# Mutating a minibinder against a SsuA/THI5-like protein

The target was a SsuA/THI5-like domain-containing protein from the Telluria group of bacteria. The site was a largely helical surface with a few loops, where exposed hydrophobic side chains lay among arginines and aspartates.

Target sequence: MTSTTTPTELWYSHRGGATATAVAARLSWLRDAFATGHTRLRSLEEADSRDIRLAHYHHGQTGLIREGGNIPAIWARSEGQNAVVVGITWVDEYQGILVRRDSGIRSVQELRRRRLGLPLRRQALIDLQRASARRGFATALALAGLDPRAARWTHIQSPDFEYPQRRPGEDVELDALRSGYVDAVFLRGAPGYAAAQDPGLLELTDLNRLDDPLLRANNGTPRPITVDRAFLERHPAIVRRFLGVLASAAYWARRHPEEVAALVAAENPGCTTAEVAGAHGASLHRGLLPSLSPLSVAGLTAQKDFLLDWGYIRRDFDVQQWIDPAPLAEALAEQQSLPPPEAPRPRPIVLKEHYHVH

Starting binder sequence: MSFDKDMTLEELLKEYKEFPMAVGTYLKQQMNRNPKKYEGMSKEELEEAAKKILKDFTDNFLKEFERKLKEILEKKK

Modelled complex:
Amino acid sequence: MTSTTTPTELWYSHRGGATATAVAARLSWLRDAFATGHTRLRSLEEADSRDIRLAHYHHGQTGLIREGGNIPAIWARSEGQNAVVVGITWVDEYQGILVRRDSGIRSVQELRRRRLGLPLRRQALIDLQRASARRGFATALALAGLDPRAARWTHIQSPDFEYPQRRPGEDVELDALRSGYVDAVFLRGAPGYAAAQDPGLLELTDLNRLDDPLLRANNGTPRPITVDRAFLERHPAIVRRFLGVLASAAYWARRHPEEVAALVAAENPGCTTAEVAGAHGASLHRGLLPSLSPLSVAGLTAQKDFLLDWGYIRRDFDVQQWIDPAPLAEALAEQQSLPPPEAPRPRPIVLKEHYHVH
Amino acid sequence: MSFDKDMTLEELLKEYKEFPMAVGTYLKQQMNRNPKKYEGMSKEELEEAAKKILKDFTDNFLKEFERKLKEILEKKK
Repeated sequence: MTSTTTPTELWYSHRGGATATAVAARLSWLRDAFATGHTRLRSLEEADSRDIRLAHYHHGQTGLIREGGNIPAIWARSEGQNAVVVGITWVDEYQGILVRRDSGIRSVQELRRRRLGLPLRRQALIDLQRASARRGFATALALAGLDPRAARWTHIQSPDFEYPQRRPGEDVELDALRSGYVDAVFLRGAPGYAAAQDPGLLELTDLNRLDDPLLRANNGTPRPITVDRAFLERHPAIVRRFLGVLASAAYWARRHPEEVAALVAAENPGCTTAEVAGAHGASLHRGLLPSLSPLSVAGLTAQKDFLLDWGYIRRDFDVQQWIDPAPLAEALAEQQSLPPPEAPRPRPIVLKEHYHVH
Repeated sequence: MSFDKDMTLEELLKEYKEFPMAVGTYLKQQMNRNPKKYEGMSKEELEEAAKKILKDFTDNFLKEFERKLKEILEKKK
């Protein structure tokens, strides 16, 4: 044994939204699954280095399994990063276009000459919130018969990205809307749902109500699960185990719809359990199982095509070549050998984080 | 390419209903990636191009749907 006393470091992020990883982490099931092996879990959220924490956006940390919004992952792949998609989750979310109630704007069609607010972060490697807002507006405008390229885009200077976000509810877009600097903003997820409850604001549309899943696709879903290819090649059993834990968390979530919103809210301070539940609906407890379904792959491809078409990435790539289906297939096959969902299992220790090495 | 192992028949049928809603959007998006490829095509040539674009998208979905439906029906024995 030449270096076997040093454990393999496995990095992950769990405050990137309503993810299977967040549920698994909150249940302590990731910690339990790796407690007795030569693998040391490291969360990006607990890293002292800002550069390491920002790997949630740029995927630059070796040994990272990342589940999160698709725009940073697509950007990193377009720049030549050698990560691979090993699964996709689909958790639909609120996607509202909001105006001030007293503005006189009552429909998306009336946005033709209005100031549509987009966040702007000139220092960011990929301005994912700007790209996401652009896509949300573009979808809504096109459905209303308007040309998105002719829209009056207004820039909202925005602070650089942090990870984890210190105040997930803070939103320069809302400030710009309320002050009258812009006439409309696109807001998503639990913070967007919460903003829509403000009696001073009016929701023109919520794209989450669309029947067409490819029109609902944006940064928040589909969510790729990515790992660098060298780590997968060196440690395929670690990746399979991680995916197996996510699958277990997803099966648990399907049986515990009330608890899932509370767990996600605990992982994402600044939003209430009710706001998380309202933003995601049944998709929260039903959409957490990783898959590589045709619709999920098409949703990821549609976002890549949008990003290329609007200049957020400069290089095209083949999403099918970015996917490795073997780790997930193997992980799910191993799950079928486990006891039925009703069988006794070690209870997740959300309030007892003191499991440790024996 | 797998569905949830605990998926009910009702949930599977919901996926089946949503998939057709995406087919037209998928086709439009694929053709818009290379608009010059389709310039000057006859109606018949455009129809054949559309079938080719959709083949992998629809075939993979139908294969997984049929496999999962069979699994669900076997569990009801």

All the complexes described here were computed models, so every binding outcome is a prediction and not a measurement.

The 77-residue binder laid its first helix across the site. Near the N-terminus, its D4 and E11 paired with target R254, and E11 also reached target R286. In the middle, binder E18, M21, A22 and T25 met the target stretch from D211 to R216. Farther along, binder R33 paired with target D305 and D316, while F57, on the second helix, rested against target P294 and A298. Each variant was made from the working design, the best so far, and compared with it.

## S2R and R33P

The first variant combined S2R in the N-terminal loop with R33P in the first helix, and was predicted to leave the stability of the complex about unchanged. Binder S2 had grazed target S291, and R2 added only fleeting contacts with W90, R286, G287 and L289. Proline gave up the salt bridges to target D305 and D316, but also removed a positive charge from beside K304. Either R33 contributed little overall or R2 made up for its loss. Neither mutation was kept.

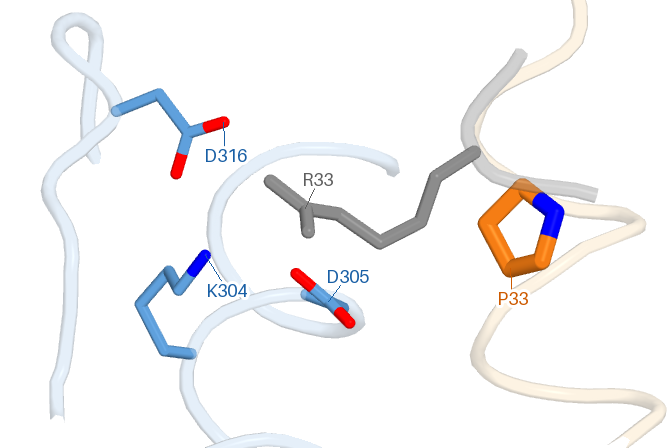
R33P beside target K304, D305 and D316, with the old side chain gray, the new one orange and target residues blue. Each close-up shows one of several predicted models, with close polar atoms joined by dashes; the text goes by what most predictions agree on, which may be fewer bonds.

## F3Y

F3Y, at the start of the first helix, was expected to help. The phenylalanine had found no lasting partner, whereas the tyrosine lay against target Y251, R254 and L289 and hydrogen-bonded to R254 and the backbone of R286. The binder moved, its D4 losing target R254 and L289 while its D6 gained a salt bridge to R255. The added hydroxyl probably let the ring settle on a patch that was both polar and hydrophobic. This variant became the working design.

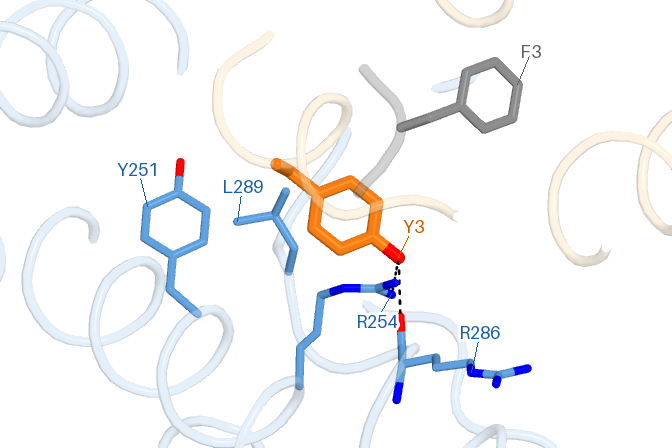
F3Y with target Y251, R254, R286 and L289, the old binder superimposed on the new pose.

## M21N and R33H

By the model, M21N with R33H made the design less likely to bind. Binder N21 kept methionine's contacts with target D211 and D212 and added a hydrogen bond to the D211 backbone. H33 exchanged the salt bridge with target D305 for hydrogen bonds to D305 and D316. At the other end of the helix, binder Y3 lost target L289, and D6 lost its bonds to R254 and R255. The new hydrogen bonds apparently did not cover these losses, and the pair was dropped.

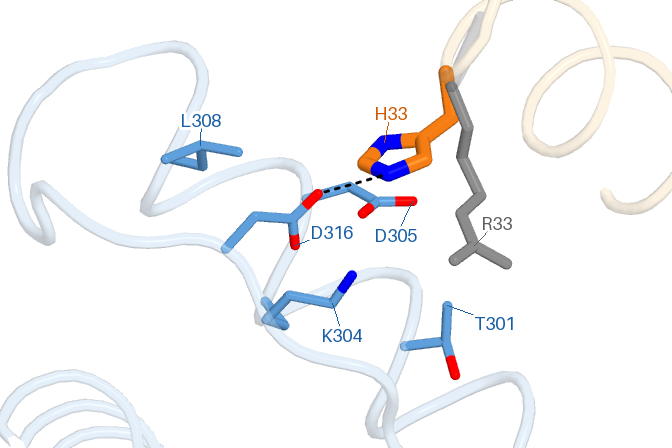
R33H among target T301, K304, D305, L308 and D316.

## T25V and R33N

Pairing T25V with R33N was predicted to destabilize the complex severely. The binder could no longer be placed reliably, so its new contacts were unknown. Binder T25 had touched target L214 and hydrogen-bonded to D212, and valine has a similar shape without the hydroxyl. Asparagine, for its part, could not reproduce the salt bridge to target D305. The missing hydroxyl was a plausible cause, but T25V was never tried alone. Both mutations were discarded.

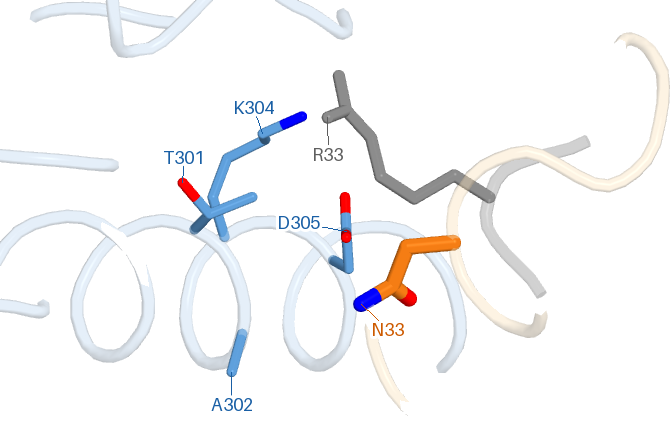
R33N, placed on the earlier design's pose, near target T301, A302, K304 and D305.

## K17R and R33I

K17R and R33I, both in the first helix, were together expected to hurt badly. Neither lysine nor arginine at binder position 17 engaged the target consistently. I33 still touched target D305, but put a hydrocarbon where a salt bridge had been, and the binder changed position. Covering a carboxylate without pairing its charge may have been costly, although the contacts did not explain so large a loss. The working design stayed as it was.

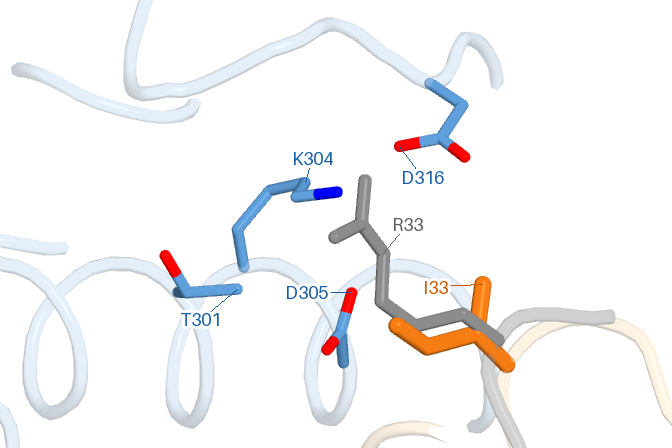
R33I with target T301, K304, D305 and D316.

## Y3N and A22R

The variant carrying Y3N and A22R was far less likely to bind, by the model, and was set aside. No dependable arrangement of the complex emerged. Asparagine removed the ring that had lain against target Y251, R254 and L289. Arginine put a long, charged chain where binder A22 had fitted against the nonpolar target residues P213 and L214. Lost packing, crowding or both could have been responsible.

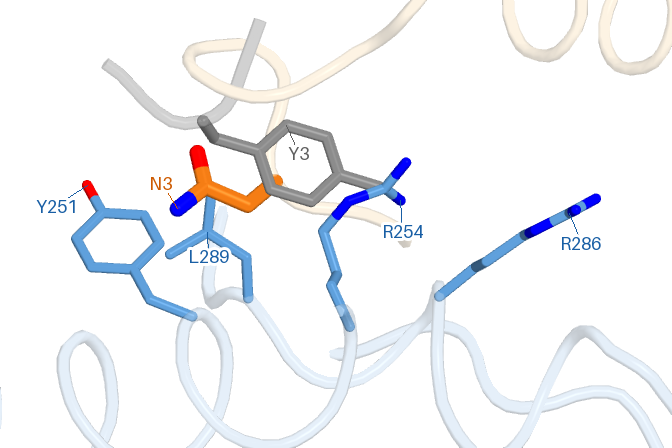
Y3N, overlaid on the earlier design's pose, with target Y251, R254, R286 and L289.

## F57Y

On the second helix, F57Y was predicted to destabilize the complex greatly. Phenylalanine had been lying against target P294 and L295, and tyrosine met P294, V297 and A298 as the binder moved. Binder F19 and Y26 gained contacts, while N60 lost target P294. Those exchanges gave no obvious reason for the drop, but a hydroxyl may have been hard to accommodate on this mostly nonpolar patch. F57 was retained.

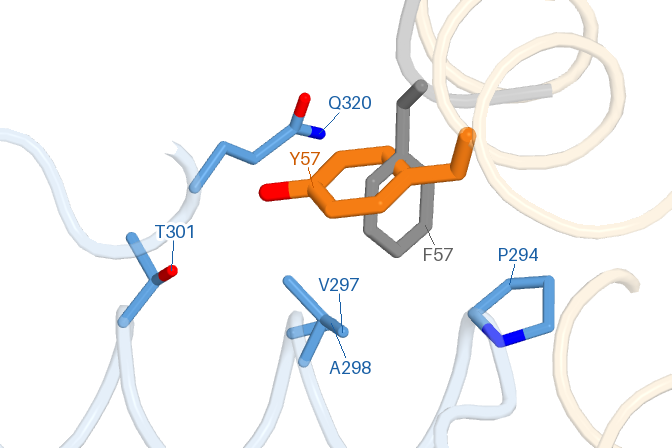
F57Y with target P294, V297, A298, T301 and Q320, the old binder superimposed on the new pose.

## E18Y

E18Y, midway along the first helix, was expected to hurt a great deal. Glutamate had formed a salt bridge with target R216, and with tyrosine the binder had no well-defined position. Because this mutation came alone, the loss belonged to position 18. The likely reasons were the missing negative charge, the bulk of the ring, or both. The working design kept E18.

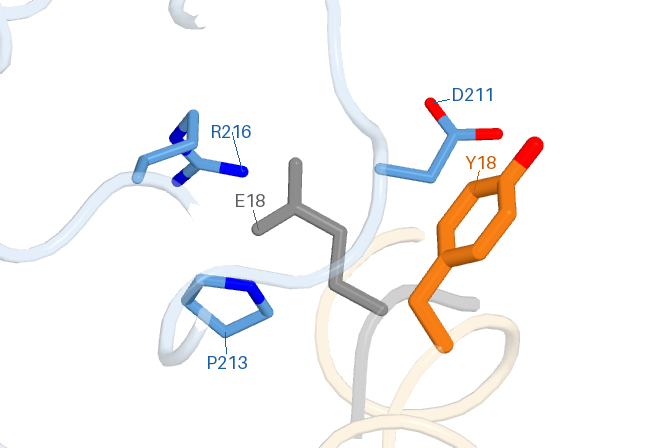
E18Y, placed on the earlier design's pose, beside target D211, P213 and R216.

## M21K and N60D

M21K in the first helix and N60D in the second were together predicted to stabilize the complex. Lysine preserved methionine's contacts with target D211 and D212 and added a salt bridge to D211. Binder D60 touched target P294 just as asparagine had. Elsewhere, binder Y3 reached target L332 and E18 reached D211. A long, positive side chain beside two aspartates was the more evident explanation, though a contribution from D60 could not be excluded. Both mutations entered the working design.

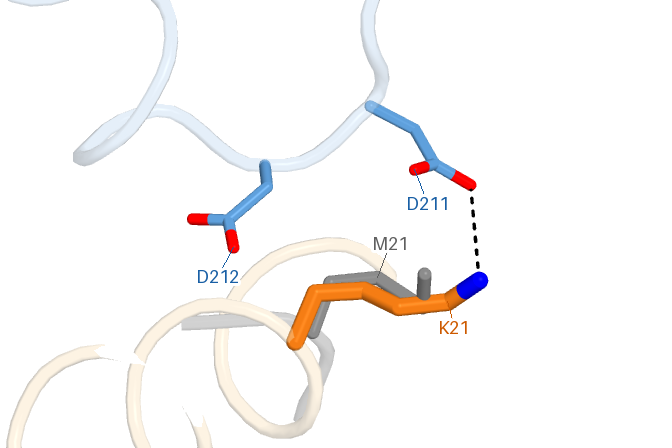
M21K next to target D211 and D212.

## E11D

Shortening a glutamate with E11D left the design less likely to bind, by the model. Aspartate kept the salt bridges to target R254 and R286 but no longer nestled against R286, and binder Y3 lost target L289. Since the charge pairs survived, reach and packing seemed to matter at this position. The mutation was not carried forward.

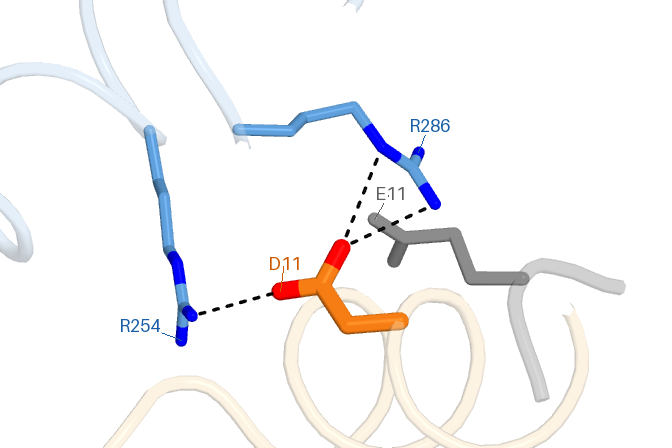
E11D with target R254 and R286.

## M7F and Q29I

A large destabilization was predicted for M7F with Q29I, both in the first helix. Binder M7 had only brushed target R254, and Q29 had lightly touched target L214 and A302. The variant could not be positioned with any certainty. A rigid ring or a branched side chain might have fitted poorly where a flexible one had been, but such slight earlier contacts left the cause open. Neither mutation was adopted.

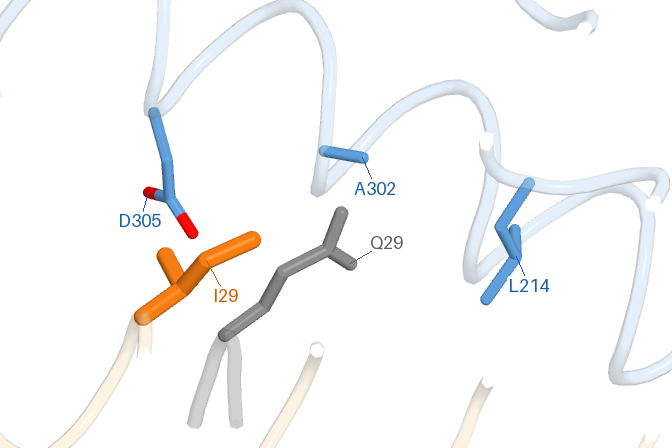
Q29I, overlaid on the earlier design's pose, near target L214, A302 and D305.

## M7F and E11D

Combining M7F with E11D was expected to hurt severely, and again the binder's placement was unresolved. Both original side chains had lain near target R254, with E11 also engaging R286. E11D alone had been less damaging, which suggested that phenylalanine added a penalty in this setting, perhaps by crowding the salt bridges. The working design was unchanged.

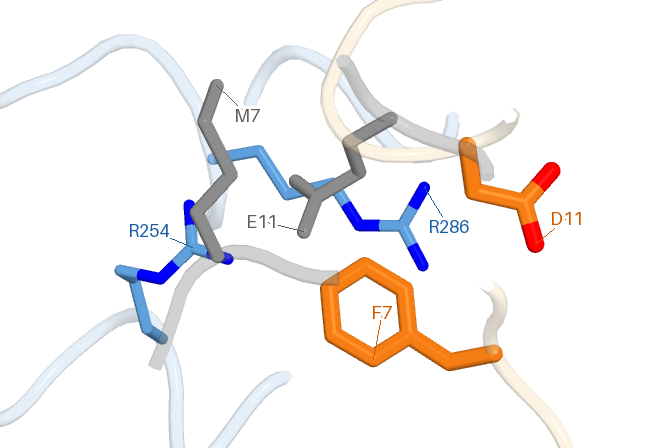
M7F and E11D, placed on the earlier design's pose, with target R254 and R286.

## D6E and E11L

With D6E and E11L, early in the first helix, the design became more likely to bind, by the model. Leucine surrendered the salt bridges to target R254 and R286 and lay against L289 instead. Binder D6 had contacted target Y251 and R254, whereas E6 only skimmed R254.

The binder resettled, bringing its M7 against target A250 and Y251 and its D4 against Y251, while Y3 left target L289 and L332 and E18 left D211. Hydrophobic packing seemed to have more than replaced the salt bridges, which are often worth little when exposed to water. Neither mutation was tested alone, and both were carried forward.

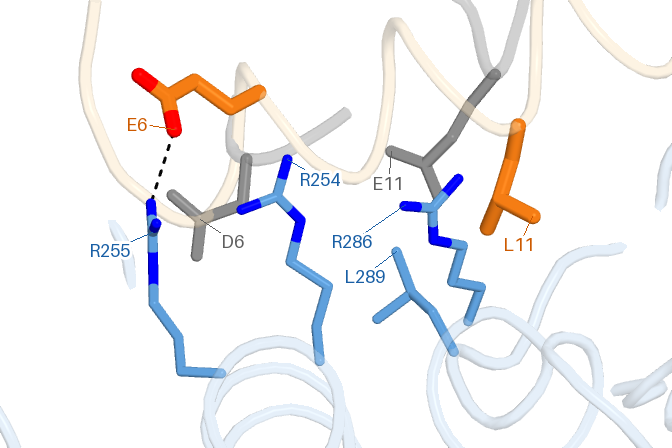
E11L and D6E with target R254, R255, R286 and L289, the old binder superimposed on the new pose.

## M7F

Alone on this working design, M7F was expected neither to help nor to hurt. Methionine by then touched target A250, Y251, R254, R286 and L289, and phenylalanine kept all but L289. Binder M1 gained target S248 and Y3 gained Q335 and Q336, but E18 lost P213 and K21 lost its salt bridge to D211. The ring's cost thus appeared to depend on the pose or on the accompanying mutations. Methionine stayed.

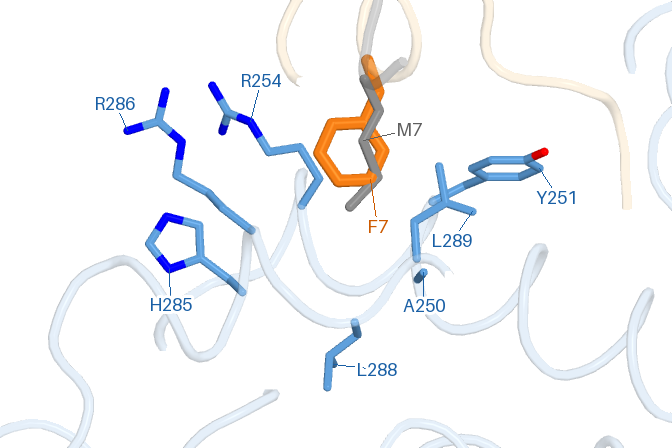
M7F among target A250, Y251, R254, H285, R286, L288 and L289.

## E6R and E64Q

E6R in the first helix and E64Q in the second were jointly predicted to destabilize the complex. Binder Q64 touched target P294 as glutamate had, while R6 lost the light contact with target R254. Binder M7 gained target R255 but lost A250, R286 and L289, and F57 gained P294. A positive charge near the target's arginines may have disturbed the seating of M7, though the effect of E64Q could not be separated. The pair was rejected.

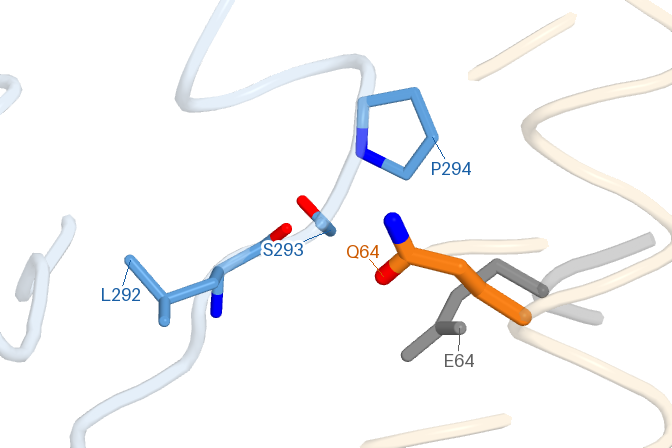
E64Q beside target L292, S293 and P294.

## The final design

The best design overall carried F3Y, D6E, E11L, M21K and N60D. By the model it was far more likely to bind than the starting design, and its interface was predicted with confidence.

Final binder sequence: MSYDKEMTLELLLKEYKEFPKAVGTYLKQQMNRNPKKYEGMSKEELEEAAKKILKDFTDDFLKEFERKLKEILEKKK

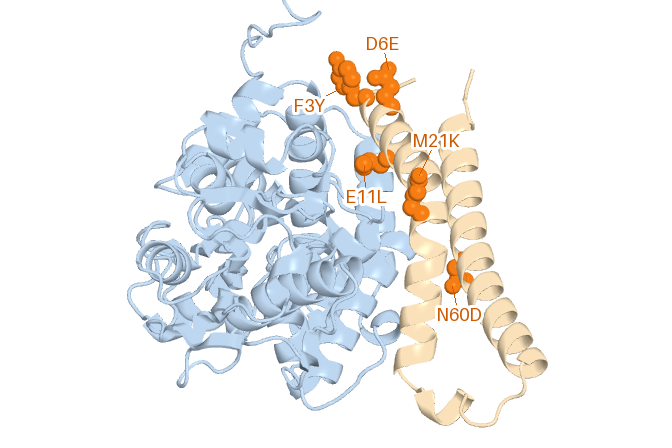
The whole final complex, with the target pale blue, the binder pale orange and the side chains that differ from the start as orange spheres.

## What the target wanted from a binder

At the start of the first helix, the predictions favored aromatic and hydrophobic side chains, despite the target's nearby arginines. Tyrosine was preferred to phenylalanine at binder position 3 and ended up against target R255. M7 lay among target A250, Y251, R254, R286 and L289, and L11, introduced with E6, also covered L289. Aspartate at binder position 11 was disfavored, as was a pair containing arginine at 6, and phenylalanine at 7 brought no gain.

In the middle of the helix, the predictions favored complementary charges, with binder E18 facing target R216 and K21 facing D211. Tyrosine at 18 was strongly disfavored. The small A22 against target P213 and L214, and T25 with its hydrogen bond to D212, also looked worth preserving, although the evidence for positions 21, 22 and 25 came from paired mutations.

Binder R33 remained paired with target D305 and D316. Variants with histidine, asparagine or isoleucine there fared worse, but each carried a second mutation and the proline variant broke even, so arginine was not shown to be essential. On the second helix, binder D60 and E64 rested against target P294, with no clear evidence that their charges mattered. Beside them, the predictions favored a plain phenylalanine ring at binder position 57 against target A298, where an added hydroxyl was a change to avoid.